Engineer: Which surface does this minibinder cover? The target is 3-deoxy-manno-octulosonate cytidylyltransferase from Enterobacterales.

Target sequence: MNFIIIIPARLLSTRFPNKPLVKIGGKPMIIRTIESAEQSGAKRIIVATDHQKIADMVKKSGKEVYITKKQHNSGTERLFEVIENFKFEDNQIVVNLQVDEPFIPGCVIKKVVNILNNKNVDVSTLAIPTNKKVEIFNPNTVKVITDASGNALYFSRSVIPWCKNYKSFKSVFLRHIGIYAYHAKFIRLYVKLLPVKIEKLENLEQLRILWYRKKIYVLIENVRECISINTPEDLKHINKFFKF

Starting binder sequence: HHFEFTEEEQMQTAIALYSNFGEAYEEDPDVTFEEFLEELEEYGYEIDDVKKTLGLTLDDLEEVYDFLFDRFSQ

Computed backbone of the complex, before any changes:
């Protein structure tokens, strides 16, 4: 239980404006994500945002928020500001939980954290097997492939691995879930690493980690609760169910 | 004393209904109510616990199935 969850949040999105504030079953997405994080048993949960509207909502809900003082180019840089402001020790485990992952079960969050205690890796993250065509071919859904040790080989918005007869091979595809665990020391290293071309091409900041040959372990869990809400239409679909 | 569910427990169970229906429907668009219940149990949800958590009868749960089928078939 000695880990801290940081939820970086901002309103910028060309595809889904104001995403952190949209309601899922009558509650803002950011509040759903905080509540999911609370089920993990984390020592502390901090929303990190530069948008006053998000900060006000989090405060009004009685939850902890840190208003970042510097402009950041990535969610990981936002975590760095939080880590330095609160002076977390190098060995403190910090979880980066994306605001648009509101349904990760707390027990799964704990499993992601425990990878750092059990394996010699720099980062742990989560993936879910998928056979769904809508996920496999959707560039908003990140796919990951792993080696025999469970370490990530590559993440892509493209279809990976290439599969001649994808319907013949169930559970070949892994959908990446936006949660990471690392030690604060690793975040302090990360902000010193220069951005790389492949991370910009894919718009995937974790590719910088792989480029510099750091290890990302991918926990694979069949967690059906981790549904994707990538578009307003996805949100509308699930909200019709919650109105039932 | 009333039996009370926390909103989080109800929300998690509701999400499980939605996601497990989606899995069953993806595999077979003609999924029946009984097959939906089998999918839930295979995933690890006991039907009696689902009913208790959400305050639903079995007939209510079949109405949930009908609703989900209608939404996913569109």
């Amino acid at each position: 239980m000695n880990f801290i969850i940081i939820i970086p949040a901002r309103l910028l999105s060309t595809r889904f404006p104001n995403k952190p504030l949209v309601k899922i079953g009558g509650k803002p997405m950011i509040i759903r994500t905080i509540e999911s994080a609370e089920q993990s048993g984390a020592k502390r949960i901090i929303v990190a945002t530069d948008h006053q509207k998000i900060a006000d909502m989090v405060k009004k809900s009685g939850k902890e928020v840190y208003i970042t003082k510097k402009q950041h180019n990535s969610g990981t840089e936002r975590l760095f500001e939080v880590i330095e402001n609160f002076k977390f020790e190098d060995n403190q485990i910090v979880v980066n939980l994306q605001v648009d992952e509101p349904f990760i079960p707390g027990c799964v969050i704990k499993k992601v954290v425990n990878i750092l205690n059990n394996k010699n890796v720099d980062v742990s993250t989560l993936a879910i097997p998928t056979n769904k065509k809508v996920e496999i071919f959707n560039p908003n859904t990140v796919k990951v492939i792993t080696d025999a040790s469970g370490n990530a080989l590559y993440f892509s918005r493209s279809v990976i691995p290439w599969c001649k007869n994808y319907k013949s091979f169930k559970s070949v595809f892994l959908r990446h879930i936006g949660i990471y665990a690392y030690h604060a020391k690793f975040i302090r290293l990360y902000v010193k690493l220069l951005p790389v071309k492949i991370e910009k091409l894919e718009n995937l900041e974790q590719l910088r980690i792989l480029w510099y040959r750091k290890k990302i372990y991918v926990l694979i869990e069949n967690v059906r609760e981790c549904i994707s809400i990538n578009t307003p239409e996805d949100l509308k679909h699930i909200n019709k169910f919650f109105k039932f | 004393h009333h039996f009370e569910f926390t909103e989080e427990e109800q929300m998690q169970t509701a999400i499980a209904l939605y996601s497990n229906f989606g899995e069953a429907y993806e595999e077979d668009p003609d999924v029946t109510f009984e097959e939906f219940l089998e999918e839930l149990e295979e995933y690890g949800y006991e039907i009696d616990d689902v009913k208790k958590t959400l305050g639903l009868t079995l007939d209510d749960l079949e109405e949930v199935y009908d609703f989900l089928f209608d939404r996913f078939s569109q």

Analyst: It covers the target's C-terminal helix around Phe241, the loops bearing Phe103 and Arg224, and a helical stretch from Arg32 to Gln39. All structures and binding outcomes here come from computation rather than measurement.

Engineer: The first mutant carries p.Glu8Met, in binder helix 1. How does it compare with the start?

Analyst: It gives a large predicted gain and becomes the running best. Binder Glu8 lies against target Gln39, close to the negative charge of target Glu35. Methionine instead settles among target Arg32, Glu35, Ser36 and Phe103. Relieving repulsion while adding nonpolar contact probably explains the gain, which comes even though binder Tyr18 loses its hydrogen bond to target His237.

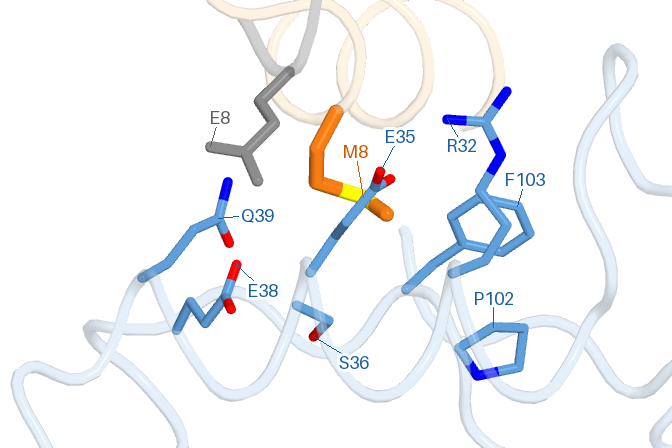
The p.Glu8Met swap, with the old side chain gray, the new one orange, and target residues including Arg32, Glu35 and Phe103 blue. These views use one predicted model apiece and draw its polar contacts as dashes; the text counts only contacts that most of the models share.

Engineer: What about p.Phe67His, in helix 4?

Analyst: The predicted loss is large, so phenylalanine stays. Binder Phe67 rests against target Phe241 and Phe244, whereas histidine only grazes the latter. A smaller, more polar ring seems a poor partner for this aromatic patch.

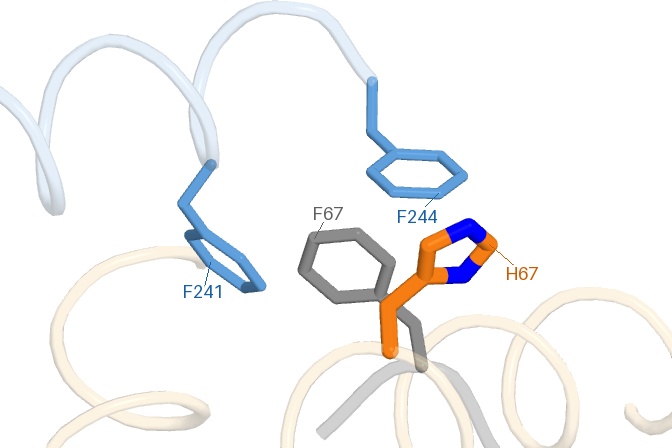
The p.Phe67His swap beside target Phe241 and Phe244.

Engineer: And p.Arg71Leu, a turn further along?

Analyst: That brings a predicted gain, and Leu71 joins the running best. Arginine hardly reaches target His237, while leucine nestles against target His237, Lys240 and Phe241, plausibly extending the nonpolar face of helix 4. Binder Tyr18 also recovers its hydrogen bond to target His237.

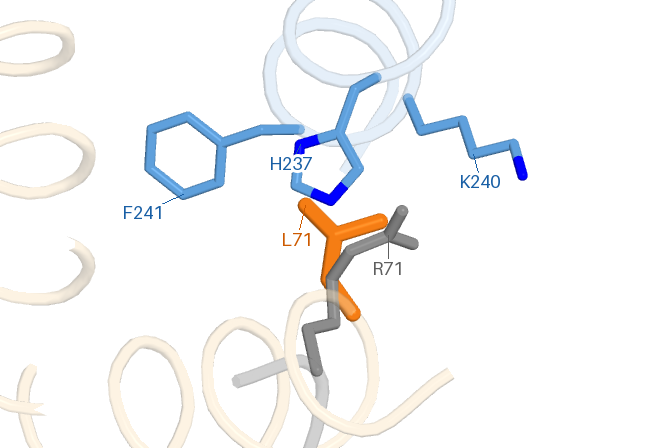
The p.Arg71Leu swap with target His237, Lys240 and Phe241.

Engineer: How does p.Asn20Tyr fare in helix 1?

Analyst: It comes out as a predicted loss and is dropped. Both side chains contact target Arg224, but tyrosine trades the hydrogen bond to it for one to target Asn222. Target Arg224 also loses its salt bridge with binder Glu39 and gains one with binder Glu23. The bulky ring may unsettle the arrangement around that arginine.

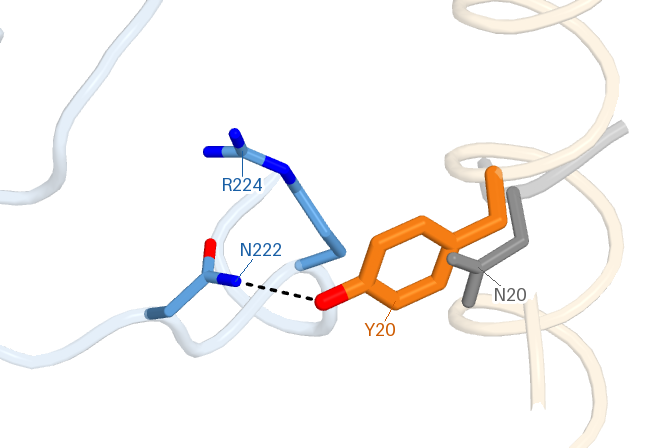
The p.Asn20Tyr swap near target Asn222 and Arg224.

Engineer: What does p.His1Arg do at the binder's N-terminus?

Analyst: Predicted binding is essentially unchanged, and His1 remains. Neither residue makes lasting contact with the target, so the added charge presumably has no partner there.

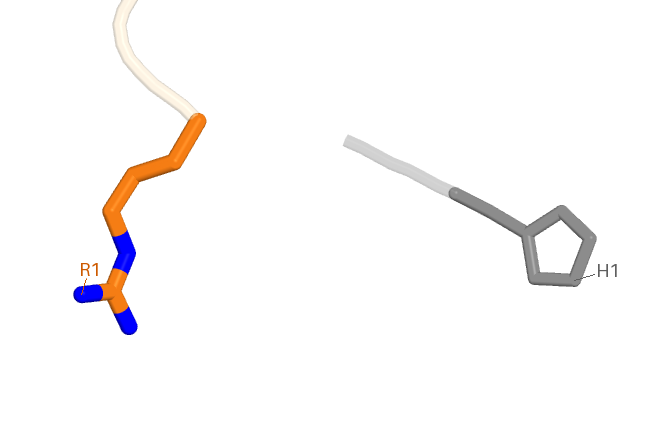
The p.His1Arg swap, with the old binder overlaid on the new pose and no target residue near enough to draw.

Engineer: The next mutant combines p.Glu7Gly, just before helix 1, with p.Ile15Ala and p.Asn20Val within it. What happens?

Analyst: A predicted gain carries all three into the running best. Glycine gives up salt bridges to target Lys27 and Arg32, but removes a negative charge near target Glu35. Alanine keeps isoleucine's contacts with target Phe103 and Glu225, though not those with Ile227 and Phe242. Valine lies against target Arg224 without asparagine's hydrogen bond.

Meanwhile, binder Phe3 forms a backbone hydrogen bond with target Phe244, and binder Glu4 meets target Lys243. Engaging the target's tail may outweigh the lost contacts, but no single swap can take the credit.

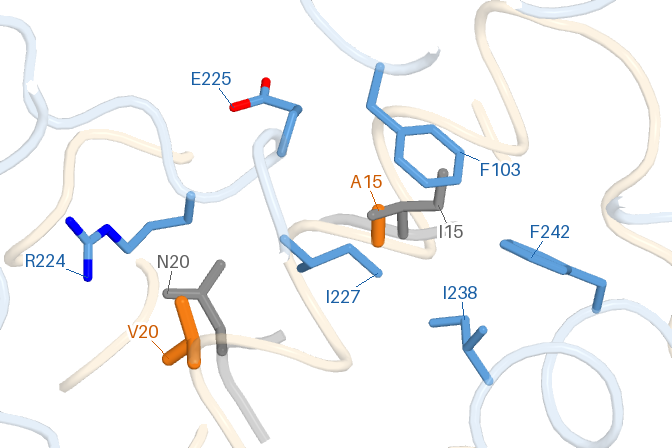
The p.Ile15Ala and p.Asn20Val swaps among target residues including Phe103, Arg224 and Glu225.

Engineer: Back in helix 4, what comes of p.Leu68Phe?

Analyst: A loss is predicted, so Leu68 is kept. Either side chain touches target Phe241, but in the mutant, binder Phe5 and Leu17 lose contact with that ring. The larger residue may crowd its neighbours away from a shared partner.

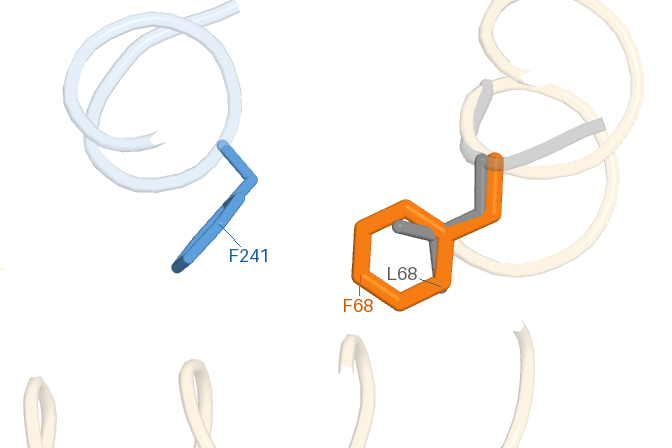
The p.Leu68Phe swap next to target Phe241.

Engineer: Suppose p.Met8Leu and p.Ala16His in helix 1 come together with p.Leu68Trp?

Analyst: That mutant suffers a large predicted loss, and none of its swaps is retained. At binder position 8, leucine still meets target Glu35 but exchanges target Phe103 for Gln39. Histidine keeps alanine's contacts and adds a hydrogen bond to target Glu225. Tryptophan stays on target Phe241, while binder Phe5 and Ala14 come off it, echoing the phenylalanine swap. Binder Gln12 also loses a hydrogen bond to the backbone of target Ile104. Crowding and a poorer fit near target Phe103 are both plausible, but their shares can't be separated.

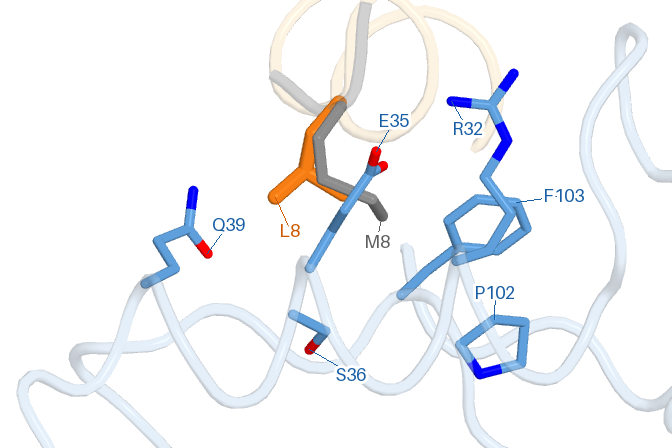
The p.Met8Leu swap with target residues including Glu35, Gln39 and Phe103.

Engineer: How about p.Leu17Val in helix 1, with p.Val64Tyr and p.Phe67Trp in helix 4?

Analyst: Together they produce a predicted loss, leaving the running best as it is. Shortening binder residue 17 removes its contact with target Phe241. Tyrosine keeps touching target Phe244, but replaces valine's packing against target Phe241 with a hydrogen bond to its backbone. Tryptophan has the same partners as phenylalanine. Thinner cover over target Phe241 may be the cost, though no swap is isolated.

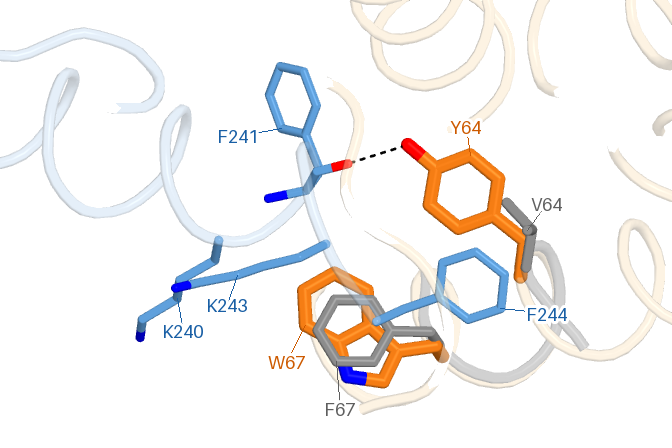
The p.Phe67Trp and p.Val64Tyr swaps by target Lys240, Phe241, Lys243 and Phe244.

Engineer: What is the outcome for p.Met11Thr, in helix 1?

Analyst: It is a predicted loss, and methionine stays. Binder Met11 spans target Ile24, Arg32, Phe103 and Phe242. Threonine gains a hydrogen bond to the arginine but no longer reaches the isoleucine, and binder Phe5 loses its backbone hydrogen bond with target Phe242. This largely nonpolar pocket appears to prefer a long, flexible side chain to a short, polar one.

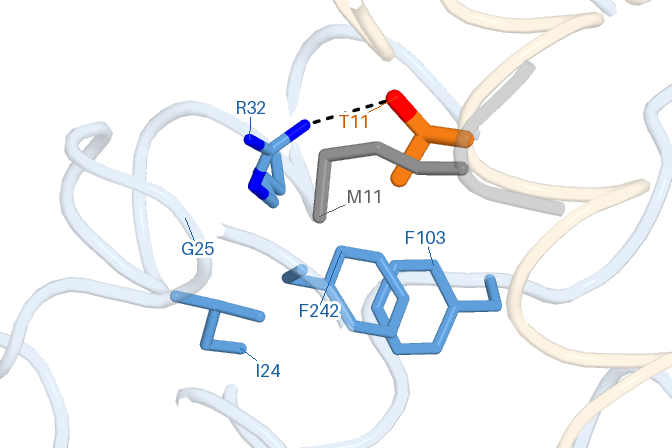
The p.Met11Thr swap amid target Ile24, Arg32, Phe103 and Phe242.

Engineer: And reversing a charge in the same helix, with p.Glu9Lys?

Analyst: The prediction stays about level, so Glu9 remains. Both side chains merely brush target Gln39, which suggests that charge matters little at this peripheral position.

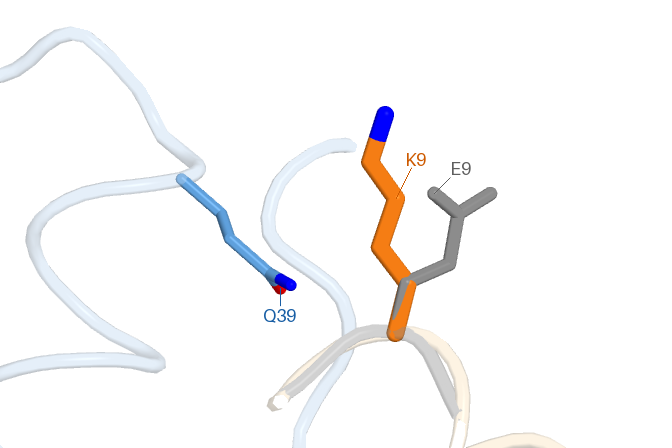
The p.Glu9Lys swap near target Gln39.

Engineer: Another mutant has p.Glu4Ser in the N-terminal loop, p.Tyr18Leu in helix 1 and p.Phe67His. Where does it land?

Analyst: It shows a predicted loss and is set aside. Serine only skims target Lys243, where glutamate makes fuller contact. Leucine keeps target Ile238 and Phe241, but loses tyrosine's reach to target Ile227 and His237, including the hydrogen bond. Histidine retains target Phe241 and Phe244 while losing Lys240. That swap is unfavourable alone in an earlier background, so it may contribute here, and the cost of the other two is uncertain.

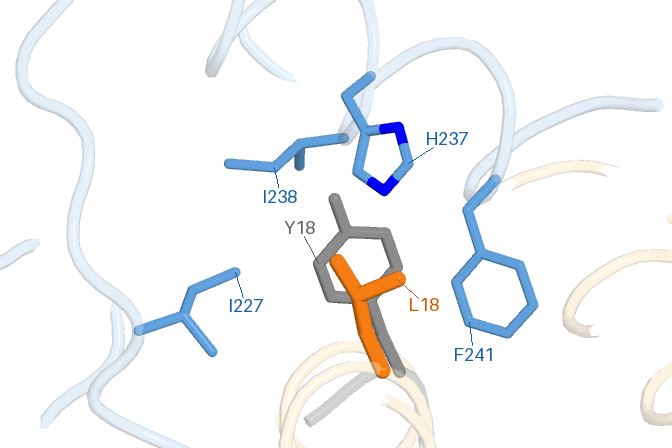
The p.Tyr18Leu swap with target Ile227, His237, Ile238 and Phe241.

Engineer: What follows from p.Ala16Gln, in helix 1?

Analyst: There is no clear predicted gain or loss, and alanine is kept. It touches target Arg224 and Glu225, while glutamine leaves the arginine and hydrogen-bonds to the glutamate. Those changes may roughly cancel.

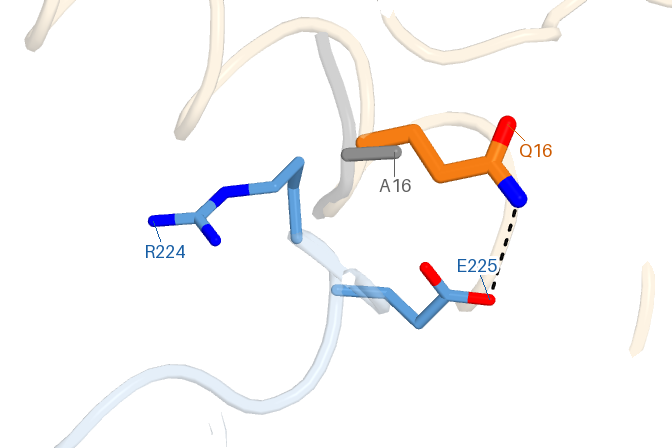
The p.Ala16Gln swap beside target Arg224 and Glu225.

Engineer: Further along that helix, how does p.Glu23Asn do?

Analyst: Predicted binding hardly moves, and Glu23 stays. Glutamate contacts target Lys132 and forms a salt bridge with target Arg224, whereas asparagine just grazes target Asn131 and Lys132. The bridge seems to add little, as is common when water competes for the charges.

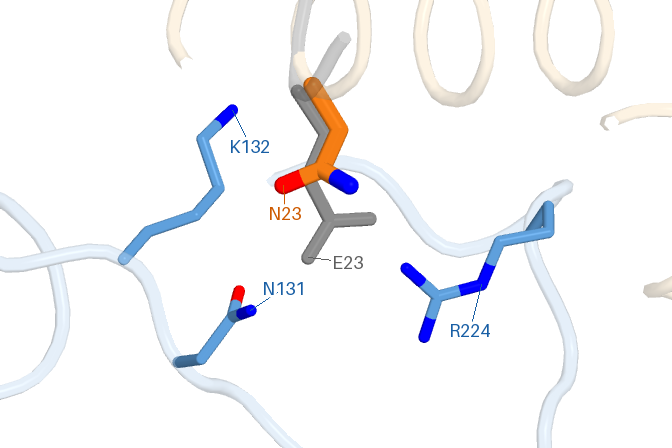
The p.Glu23Asn swap near target Asn131, Lys132 and Arg224.

Engineer: And p.Phe67Tyr, in helix 4?

Analyst: It is about neutral in the predictions, so the running best stands. Tyrosine preserves phenylalanine's contacts with target Lys240, Phe241 and Phe244, adding a hydrogen bond to the lysine's backbone. The shared six-membered ring probably does the work, with little help from the hydroxyl.

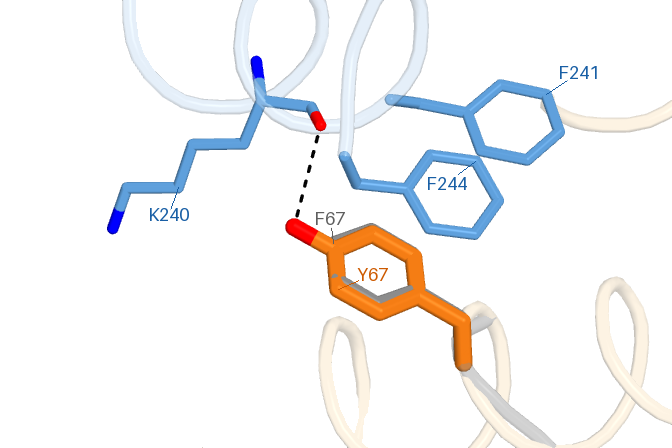
The p.Phe67Tyr swap against target Lys240, Phe241 and Phe244.

Engineer: Which design is best overall?

Analyst: The one carrying p.Glu7Gly, p.Glu8Met, p.Ile15Ala, p.Asn20Val and p.Arg71Leu. It shows a large predicted gain over the start, with a confidently modelled interface.

Its sequence: HHFEFTGMEQMQTAAALYSVFGEAYEEDPDVTFEEFLEELEEYGYEIDDVKKTLGLTLDDLEEVYDFLFDLFSQ

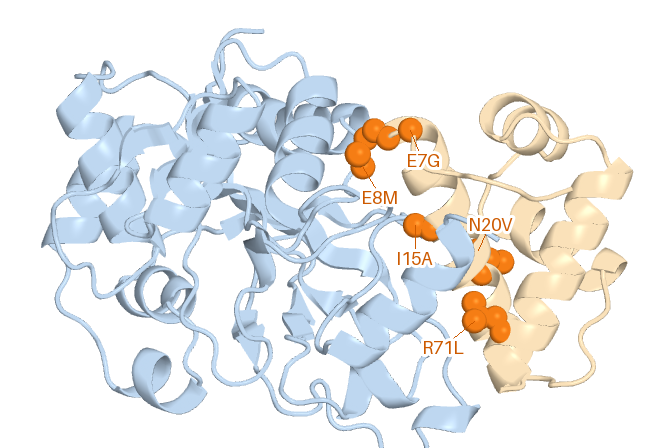
The whole final complex, with the target pale blue, the binder pale orange and side chains that differ from the start as orange spheres.

Engineer: So what does this target want from a binder?

Analyst: The predictions favour nonpolar contact from helices 1 and 4. In helix 1, that means methionine at binder positions 8 and 11, reaching toward target Phe103. In helix 4, it means phenylalanine or tyrosine at 67 and leucine at 68 and 71, covering the target's C-terminal helix. The best design also keeps binder Leu17, Tyr18 and Val64 around target Phe241, and has compact residues at 7, 15 and 20, though support for those choices comes from combined swaps.

The predictions disfavour an acid at binder position 8 beside target Glu35, threonine at 11, histidine at 67, and bulky aromatics at 20 or 68. Binder positions 1, 9, 16 and 23 tolerate the single swaps tried. An extra hydrogen bond alone brings no clear predicted gain, so preserving the nonpolar fit comes first.